# Fitting a nanobody to a DUF3574 protein

The target is a DUF3574 domain-containing protein from Planctomycetia, possibly just one domain of it. Its site combines loops with neighbouring helices and offers charged, polar and hydrophobic side chains.

Target sequence: MKRKGRRRQSSERVVECSFFIPIRRDANLSDGLPHGSKAWEQLDKAVYDLFEGMTAAPGYHRGFYRDPDTGQRVDDESRQFIVAVPESRLDELRQVLADACGWFFQKCIYLSIAGQVEFVKKP

Starting nanobody: EVQLVESGGGQVETGGSLRLSCQASGSTDDIEGMAWFRQRPGKEREFVATINSEDGTTTYGSSVKGRFTISRDNAKSTVYLQMNSLKPEDTAVYYCYAVYFGRGSWGQGTQVTVSS

Here is the predicted structure of the unmutated complex.
Amino acid sequence: MKRKGRRRQSSERVVECSFFIPIRRDANLSDGLPHGSKAWEQLDKAVYDLFEGMTAAPGYHRGFYRDPDTGQRVDDESRQFIVAVPESRLDELRQVLADACGWFFQKCIYLSIAGQVEFVKKP
Amino acid sequence: EVQLVESGGGQVETGGSLRLSCQASGSTDDIEGMAWFRQRPGKEREFVATINSEDGTTTYGSSVKGRFTISRDNAKSTVYLQMNSLKPEDTAVYYCYAVYFGRGSWGQGTQVTVSS
Repeated sequence: MKRKGRRRQSSERVVECSFFIPIRRDANLSDGLPHGSKAWEQLDKAVYDLFEGMTAAPGYHRGFYRDPDTGQRVDDESRQFIVAVPESRLDELRQVLADACGWFFQKCIYLSIAGQVEFVKKP
Repeated sequence: EVQLVESGGGQVETGGSLRLSCQASGSTDDIEGMAWFRQRPGKEREFVATINSEDGTTTYGSSVKGRFTISRDNAKSTVYLQMNSLKPEDTAVYYCYAVYFGRGSWGQGTQVTVSS
């Protein structure tokens, strides 16, 4: 319940959004090394300026598989972020993630909107 | 903006050595890492070596590890590639690459030719 006289009551539905950013630059676009602090700071700023908050999941999301040609283990790591976004503002999040493709040297970024998956690409 | 100028390429016999240099200019304080790539005849560009600008950590491609050494001179914003025990398979155009926020810059490339 909103405090009287300080905020307008909002009935707009807010949707939980989740996105994953690999910790390394794509080896086909750049050098394959981990991102520097400036890329992460830019993401934090962009999301904060628009939505006034974001939650980073603890730790990294790790995947791994055995390379069928060499037999060696290959690891894949990403950070997960969660942000609550009013439905009318989902395109603003998509635009931030499109820009983030550039900041993080990614072809696309995995975005989940209430369980519905998109791959956001560079503009 | 960062500009990169490579030098030190040339022709050398199998088993020989060359040292490549890459001088960075412009906004060099923003560089997060510098690397060497190469493009062998008929092949796609491939990673050779990289050095992290903050902690100096180095990483090498498997085909050059133990023979090539990347290093830097922080005072001159210059990165070097010492190439020893050269093989004909090392014949390629070698490119310097610098990565900084949201951008990468490539040098013009320098030819290395290793004769039998």

Numbering is sequential along each chain, not by an antibody scheme. All structures and binding effects here come from computation, not measurement.

Initially, the binder's CDR1 loop forms a salt bridge from Asp30 to target Lys38, while CDR3 contributes Tyr97, Val99 and Phe101. Each step mutates the incumbent, the best binder so far, and only an improvement replaces it.

## Step 1: V99G, G104E

In CDR3, Val99 rests against target Arg25 and Phe105, and Gly104 grazes Phe105. What follows from removing one side chain and adding an acid?

Prediction: Binding is reduced. No reliable pose emerges; either lost packing or the new charge could be responsible.

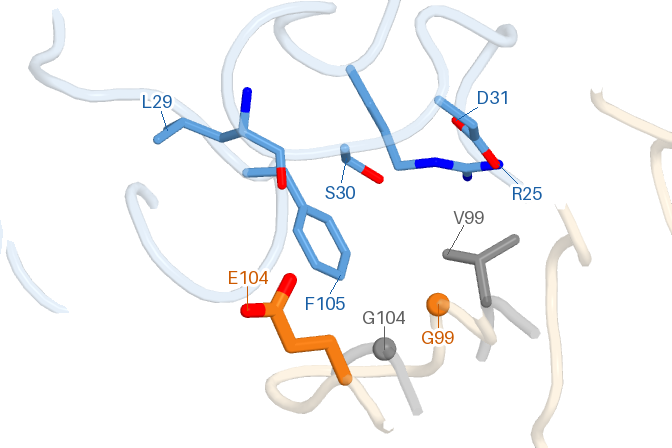
V99G and G104E near target Arg25, Asp31 and Phe105, with old side chains gray, new ones orange and target residues blue. Here and below, any dashes link polar atoms that lie close in one sampled model; some don't hold up in repeat predictions, and the text doesn't count them.

## Step 2: V99G

What if only Val99, with its contacts to target Arg25 and Phe105, is changed?

Prediction: This mutation alone reduces binding. The pose is again uncertain, probably because glycine removes nonpolar packing and loosens the loop.

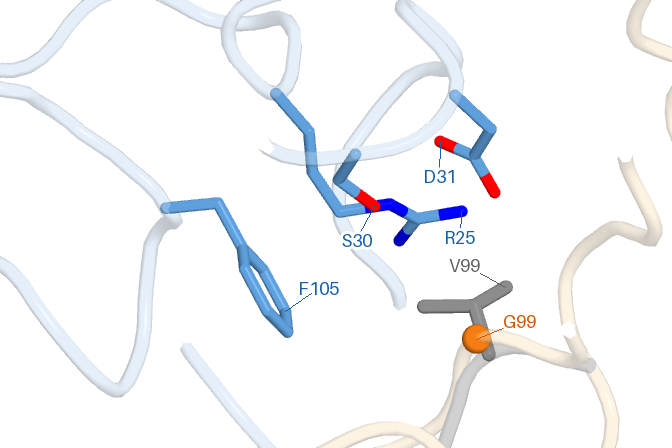
V99G near target Arg25, Asp31 and Phe105.

## Step 3: V99F, G102H

Binder Val99 meets target Arg25 and Phe105; binder Gly102, also in CDR3, skims target Gly102, Trp103 and Phe105. How do two rings fare here?

Prediction: Binding is essentially unchanged, and the incumbent stays. Phe99 lies against target Leu33, while His102 only brushes Phe105. Binder Glu32 gains hydrogen bonds to the target backbone, but Phe37, Thr50 and Tyr97 lose contacts, so the effects may cancel.

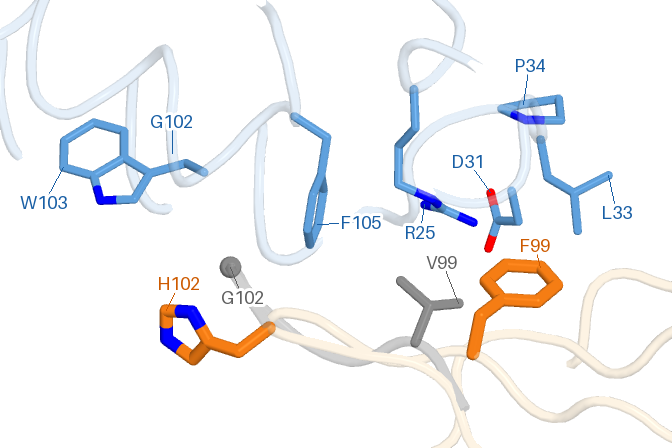
V99F and G102H near target Leu33, Trp103 and Phe105.

## Step 4: Y97H, R103S

CDR3's Tyr97 hydrogen-bonds to target Ser30 and contacts Asp31; Arg103 hardly reaches target Phe105. What do smaller side chains do?

Prediction: Binding is greatly improved, giving a new incumbent. The pose shifts: His97 hydrogen-bonds to target Asp31, and binder Glu32 to the backbone of target Ser37 and Lys38. Ser103 remains marginal to Phe105. Histidine may suit the acidic partner, but neither mutation is tested alone.

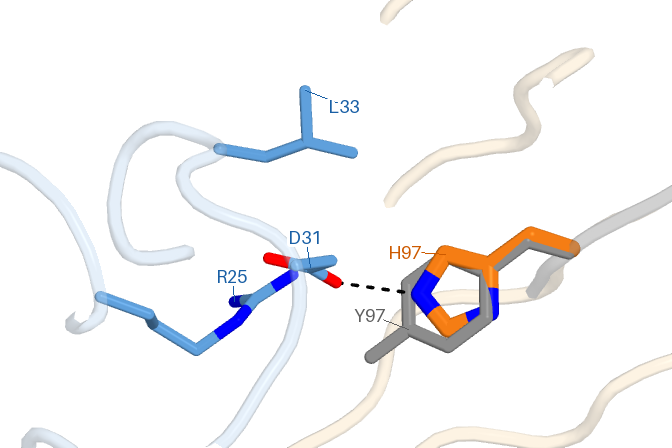
Y97H near target Arg25, Asp31 and Leu33, with the old binder laid onto the new pose.

## Step 5: G102M

Binder Gly102 makes only glancing contact with target Phe105. What does methionine do in its place?

Prediction: Improved binding makes this the incumbent. Met102 settles against target Gly102 and Trp103, its flexible, nonpolar side chain probably covering surface that glycine leaves bare.

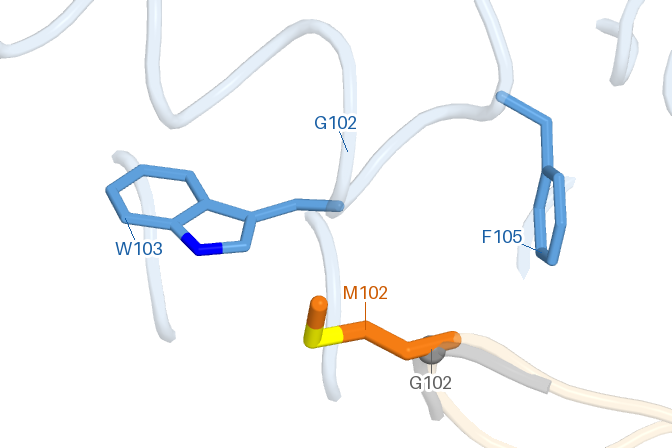
G102M near target Gly102, Trp103 and Phe105.

## Step 6: H97Y, G104M

Binder His97 hydrogen-bonds to target Asp31, while Gly104 has no lasting partner. What happens when both grow?

Prediction: Binding is sharply reduced. Tyr97 bonds to target Ser30 and Asp31, and Met104 contacts Ser30 and Phe105, but binder Glu32 loses both hydrogen bonds to the target backbone. The added bulk may disturb how the binder sits.

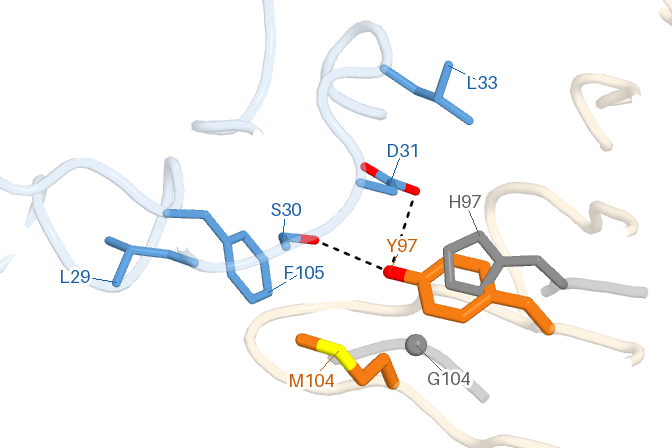
H97Y and G104M near target Ser30, Asp31 and Phe105.

## Step 7: F101L, M102Y

Binder Phe101 nestles against target Lys38, Ala39, Gln42 and Trp103, and Met102 against target Gly102 and Trp103. What if the aromatic ring moves one position along?

Prediction: There is a large reduction in binding, with no dependable pose. Leucine may cover the helical surface poorly, or tyrosine may crowd it.

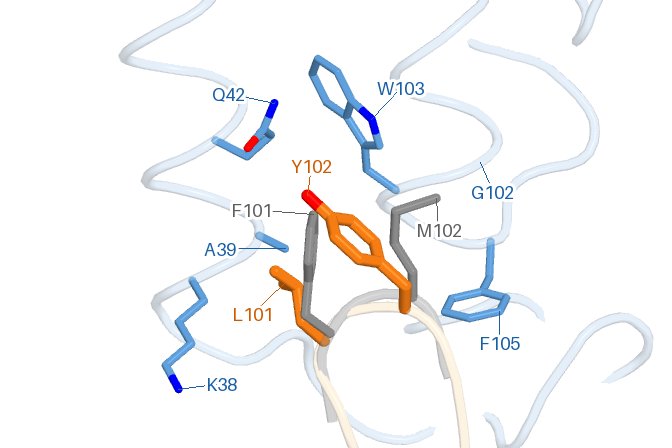
F101L and M102Y near target Lys38, Gln42 and Trp103.

## Step 8: E32W

Glu32 in CDR1 touches target Gly36 and Lys38 and hydrogen-bonds to the backbone of Ser37 and Lys38. How does tryptophan compare?

Prediction: Binding is much reduced, and the binder's placement is uncertain. A carboxylate can accept hydrogen bonds from backbone amides, a job the bulky indole probably cannot take over.

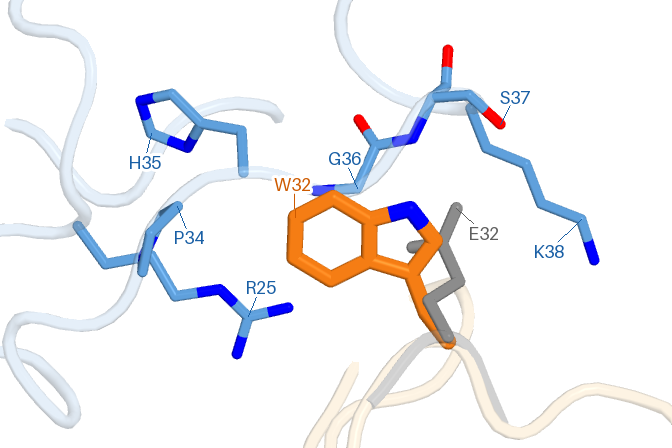
E32W near target Gly36, Ser37 and Lys38, with the variant laid onto the earlier pose.

## Step 9: Y100V, G104M

CDR3's Tyr100 hydrogen-bonds to target Arg25 through its backbone; Gly104 has no regular contact. What comes of shrinking one and enlarging the other?

Prediction: The pair improves binding and joins the incumbent. Val100 keeps the backbone bond, Met104 lies against target Ser30 and Asp31, and Val99 reaches target Leu33. Extra packing plausibly helps, though the credit cannot be divided. Met104 is evidently acceptable here, which casts suspicion on Tyr97 in step 6.

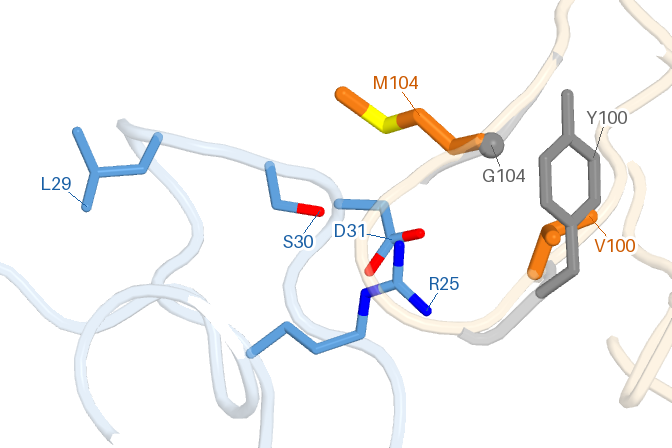
Y100V and G104M near target Arg25, Ser30 and Asp31.

## Step 10: E54R, V100D

Glu54 in CDR2 hydrogen-bonds to target Ser37, and Val100's backbone to target Arg25. What is the effect of reversing one charge and adding another?

Prediction: Binding is strongly reduced. Arg54 only grazes Ser37, Asp100 only grazes target Phe105, and the backbone bonds from binder positions 100 and 103 to Arg25 disappear. Either mutation could be responsible.

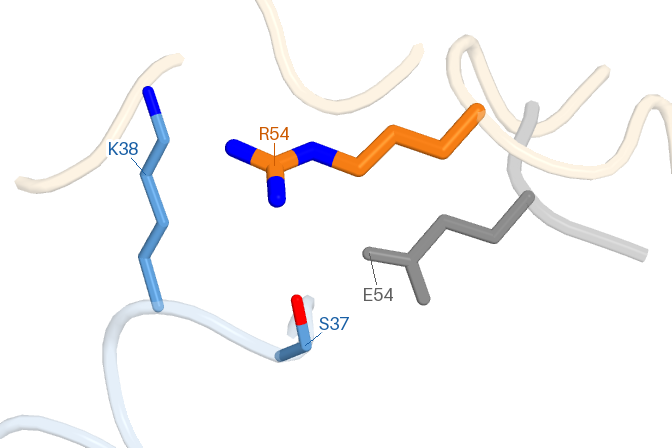
E54R near target Ser37 and Lys38.

## Step 11: M102G

Binder Met102 covers target Gly102 and Trp103. What does returning to glycine do in this incumbent?

Prediction: The reversal greatly reduces binding. Glycine scarcely meets the target, the pose shifts, and binder Glu32 and Val100 each lose a hydrogen bond. Together with step 5, this suggests that methionine's packing steadies the wider interface.

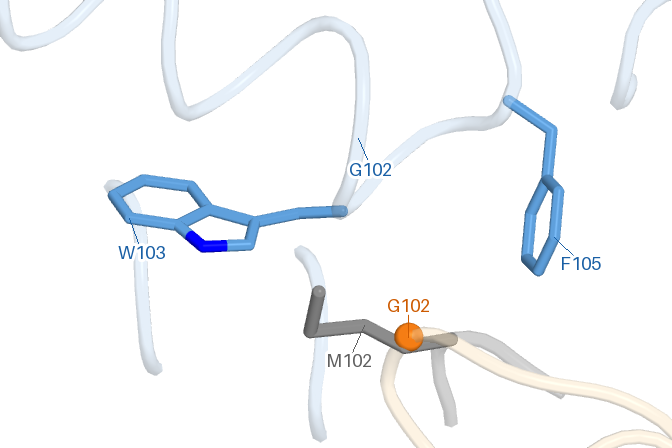
M102G near target Gly102, Trp103 and Phe105.

## Step 12: F101I, M104K

Binder Phe101 contacts target Lys38, Ala39, Gln42 and Trp103; Met104 contacts target Ser30 and Asp31. How do a branched side chain and a positive charge fare?

Prediction: Binding is heavily reduced, and no trustworthy pose is found. Lysine might seem suited to Asp31, but any benefit could be outweighed by losing the ring.

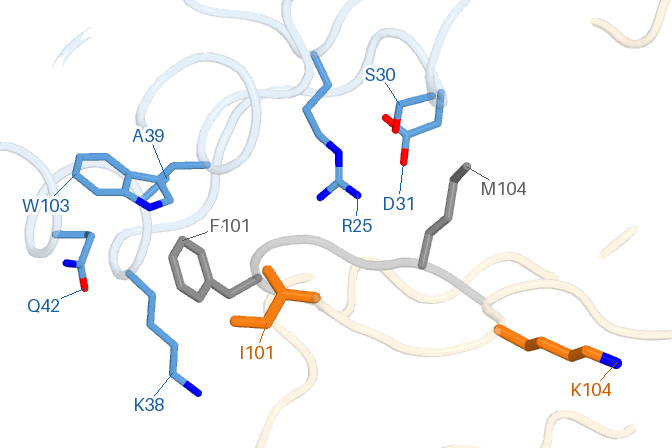
F101I and M104K near target Asp31, Lys38 and Trp103, with the variant laid onto the earlier pose.

## Step 13: F101V, S103T

Binder Phe101 spans target Lys38, Ala39, Gln42 and Trp103, while Ser103's backbone hydrogen-bonds to target Arg25. What happens with branched residues at both?

Prediction: Binding is reduced by a wide margin. In a different pose, Val101 retains only Lys38, and Thr103 merely brushes target Phe105. Every replacement of Phe101 points to a need for its broad ring, although each comes with a second mutation.

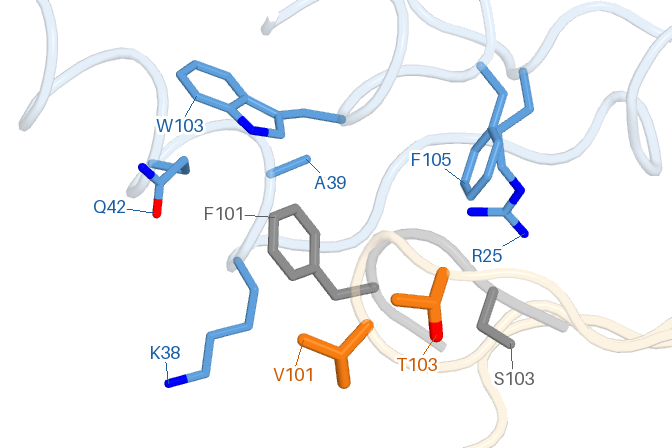
F101V and S103T near target Arg25, Lys38 and Trp103.

## Step 14: V99T

Binder Val99 sits against target Leu33. What does swapping a methyl for a hydroxyl do?

Prediction: A large reduction in binding follows. Thr99 hydrogen-bonds to target Arg25 and Asp31, but its Leu33 contact is gone, as are binder Glu32's bonds to the target backbone. With steps 2 and 3, this suggests that position 99 needs a nonpolar side chain.

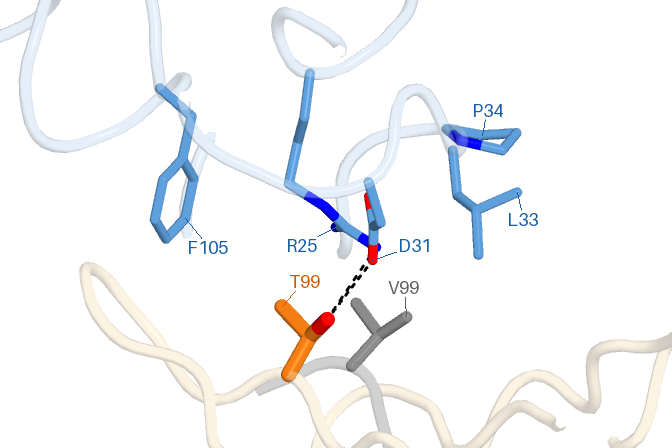
V99T near target Arg25, Asp31 and Leu33.

## Step 15: D29Q, V100W

Asp29 in CDR1 lightly touches target Lys38, and Val100's backbone bonds to target Arg25. What do a neutral amide and a large ring bring?

Prediction: Binding is markedly reduced. Gln29 finds no lasting partner, Trp100 only skims target Phe105, and both backbone bonds to Arg25 vanish. Tryptophan may distort CDR3, though the charge lost near Lys38 could also matter.

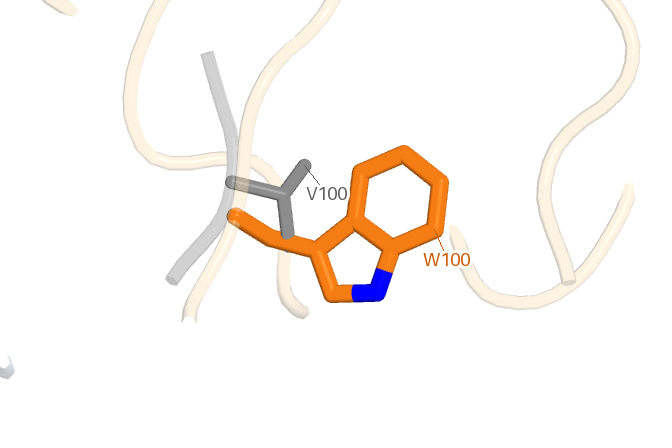
V100W, with no target residue close enough to be drawn.

## Step 16: A35R, M104W

Ala35 in CDR1 just reaches target Leu33, while Met104 rests on target Ser30 and Asp31. What follows from enlarging both?

Prediction: Binding is greatly reduced. Crowding is plausible, but without a reliable pose, contacts cannot explain the result.

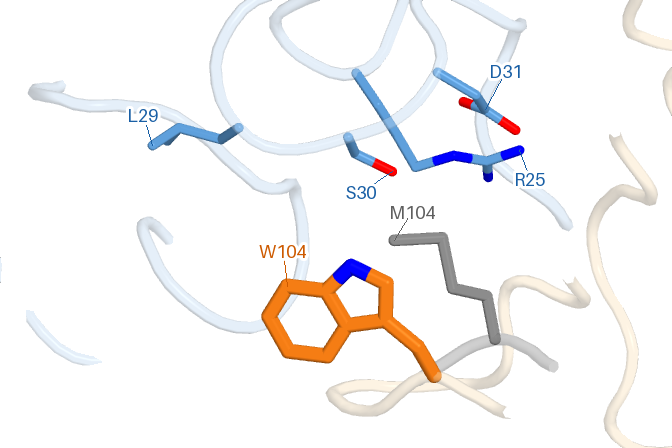
M104W near target Arg25, Ser30 and Asp31.

## What this target wants

The overall best comes from step 9. It carries Y97H, Y100V, G102M, R103S and G104M, with a confidently modelled interface and predicted binding greatly improved over the start.

Final nanobody: EVQLVESGGGQVETGGSLRLSCQASGSTDDIEGMAWFRQRPGKEREFVATINSEDGTTTYGSSVKGRFTISRDNAKSTVYLQMNSLKPEDTAVYYCHAVVFMSMSWGQGTQVTVSS

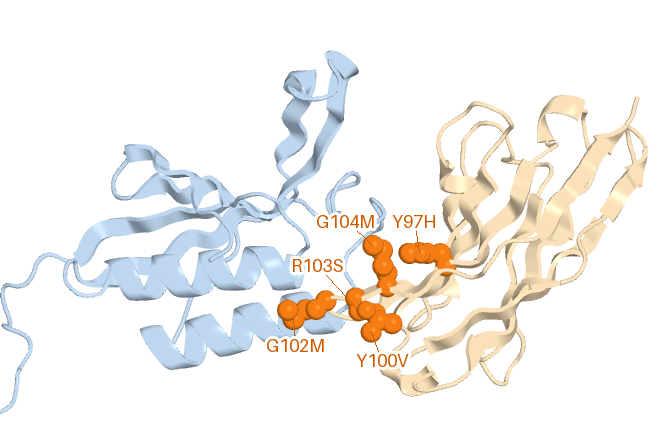
The final complex, with the target pale blue, the binder pale orange and side chains that differ from the start as orange spheres.

Against the target's helices, the predictions favor an aromatic ring at binder position 101 and methionine at 102, both reaching target Trp103. Nearby, they favor acids: binder Glu32 for the backbone of target Ser37 and Lys38, with Asp30 pairing with Lys38 and Glu54 with Ser37.

Along the target's loop, the favored arrangement sets binder His97 against Asp31, Met104 against Ser30 and Asp31, and nonpolar Val99 against Leu33, alongside framework Phe37 and Phe47. Binder Val100 and Ser103 hold target Arg25 through their backbones. Several of these preferences rest on paired mutations.

The clearest things to avoid are glycine or threonine at binder position 99, glycine at 102 and tryptophan at 32; replacing Phe101 also looks risky. New hydrogen bonds do not guarantee better predicted binding when they cost contacts elsewhere.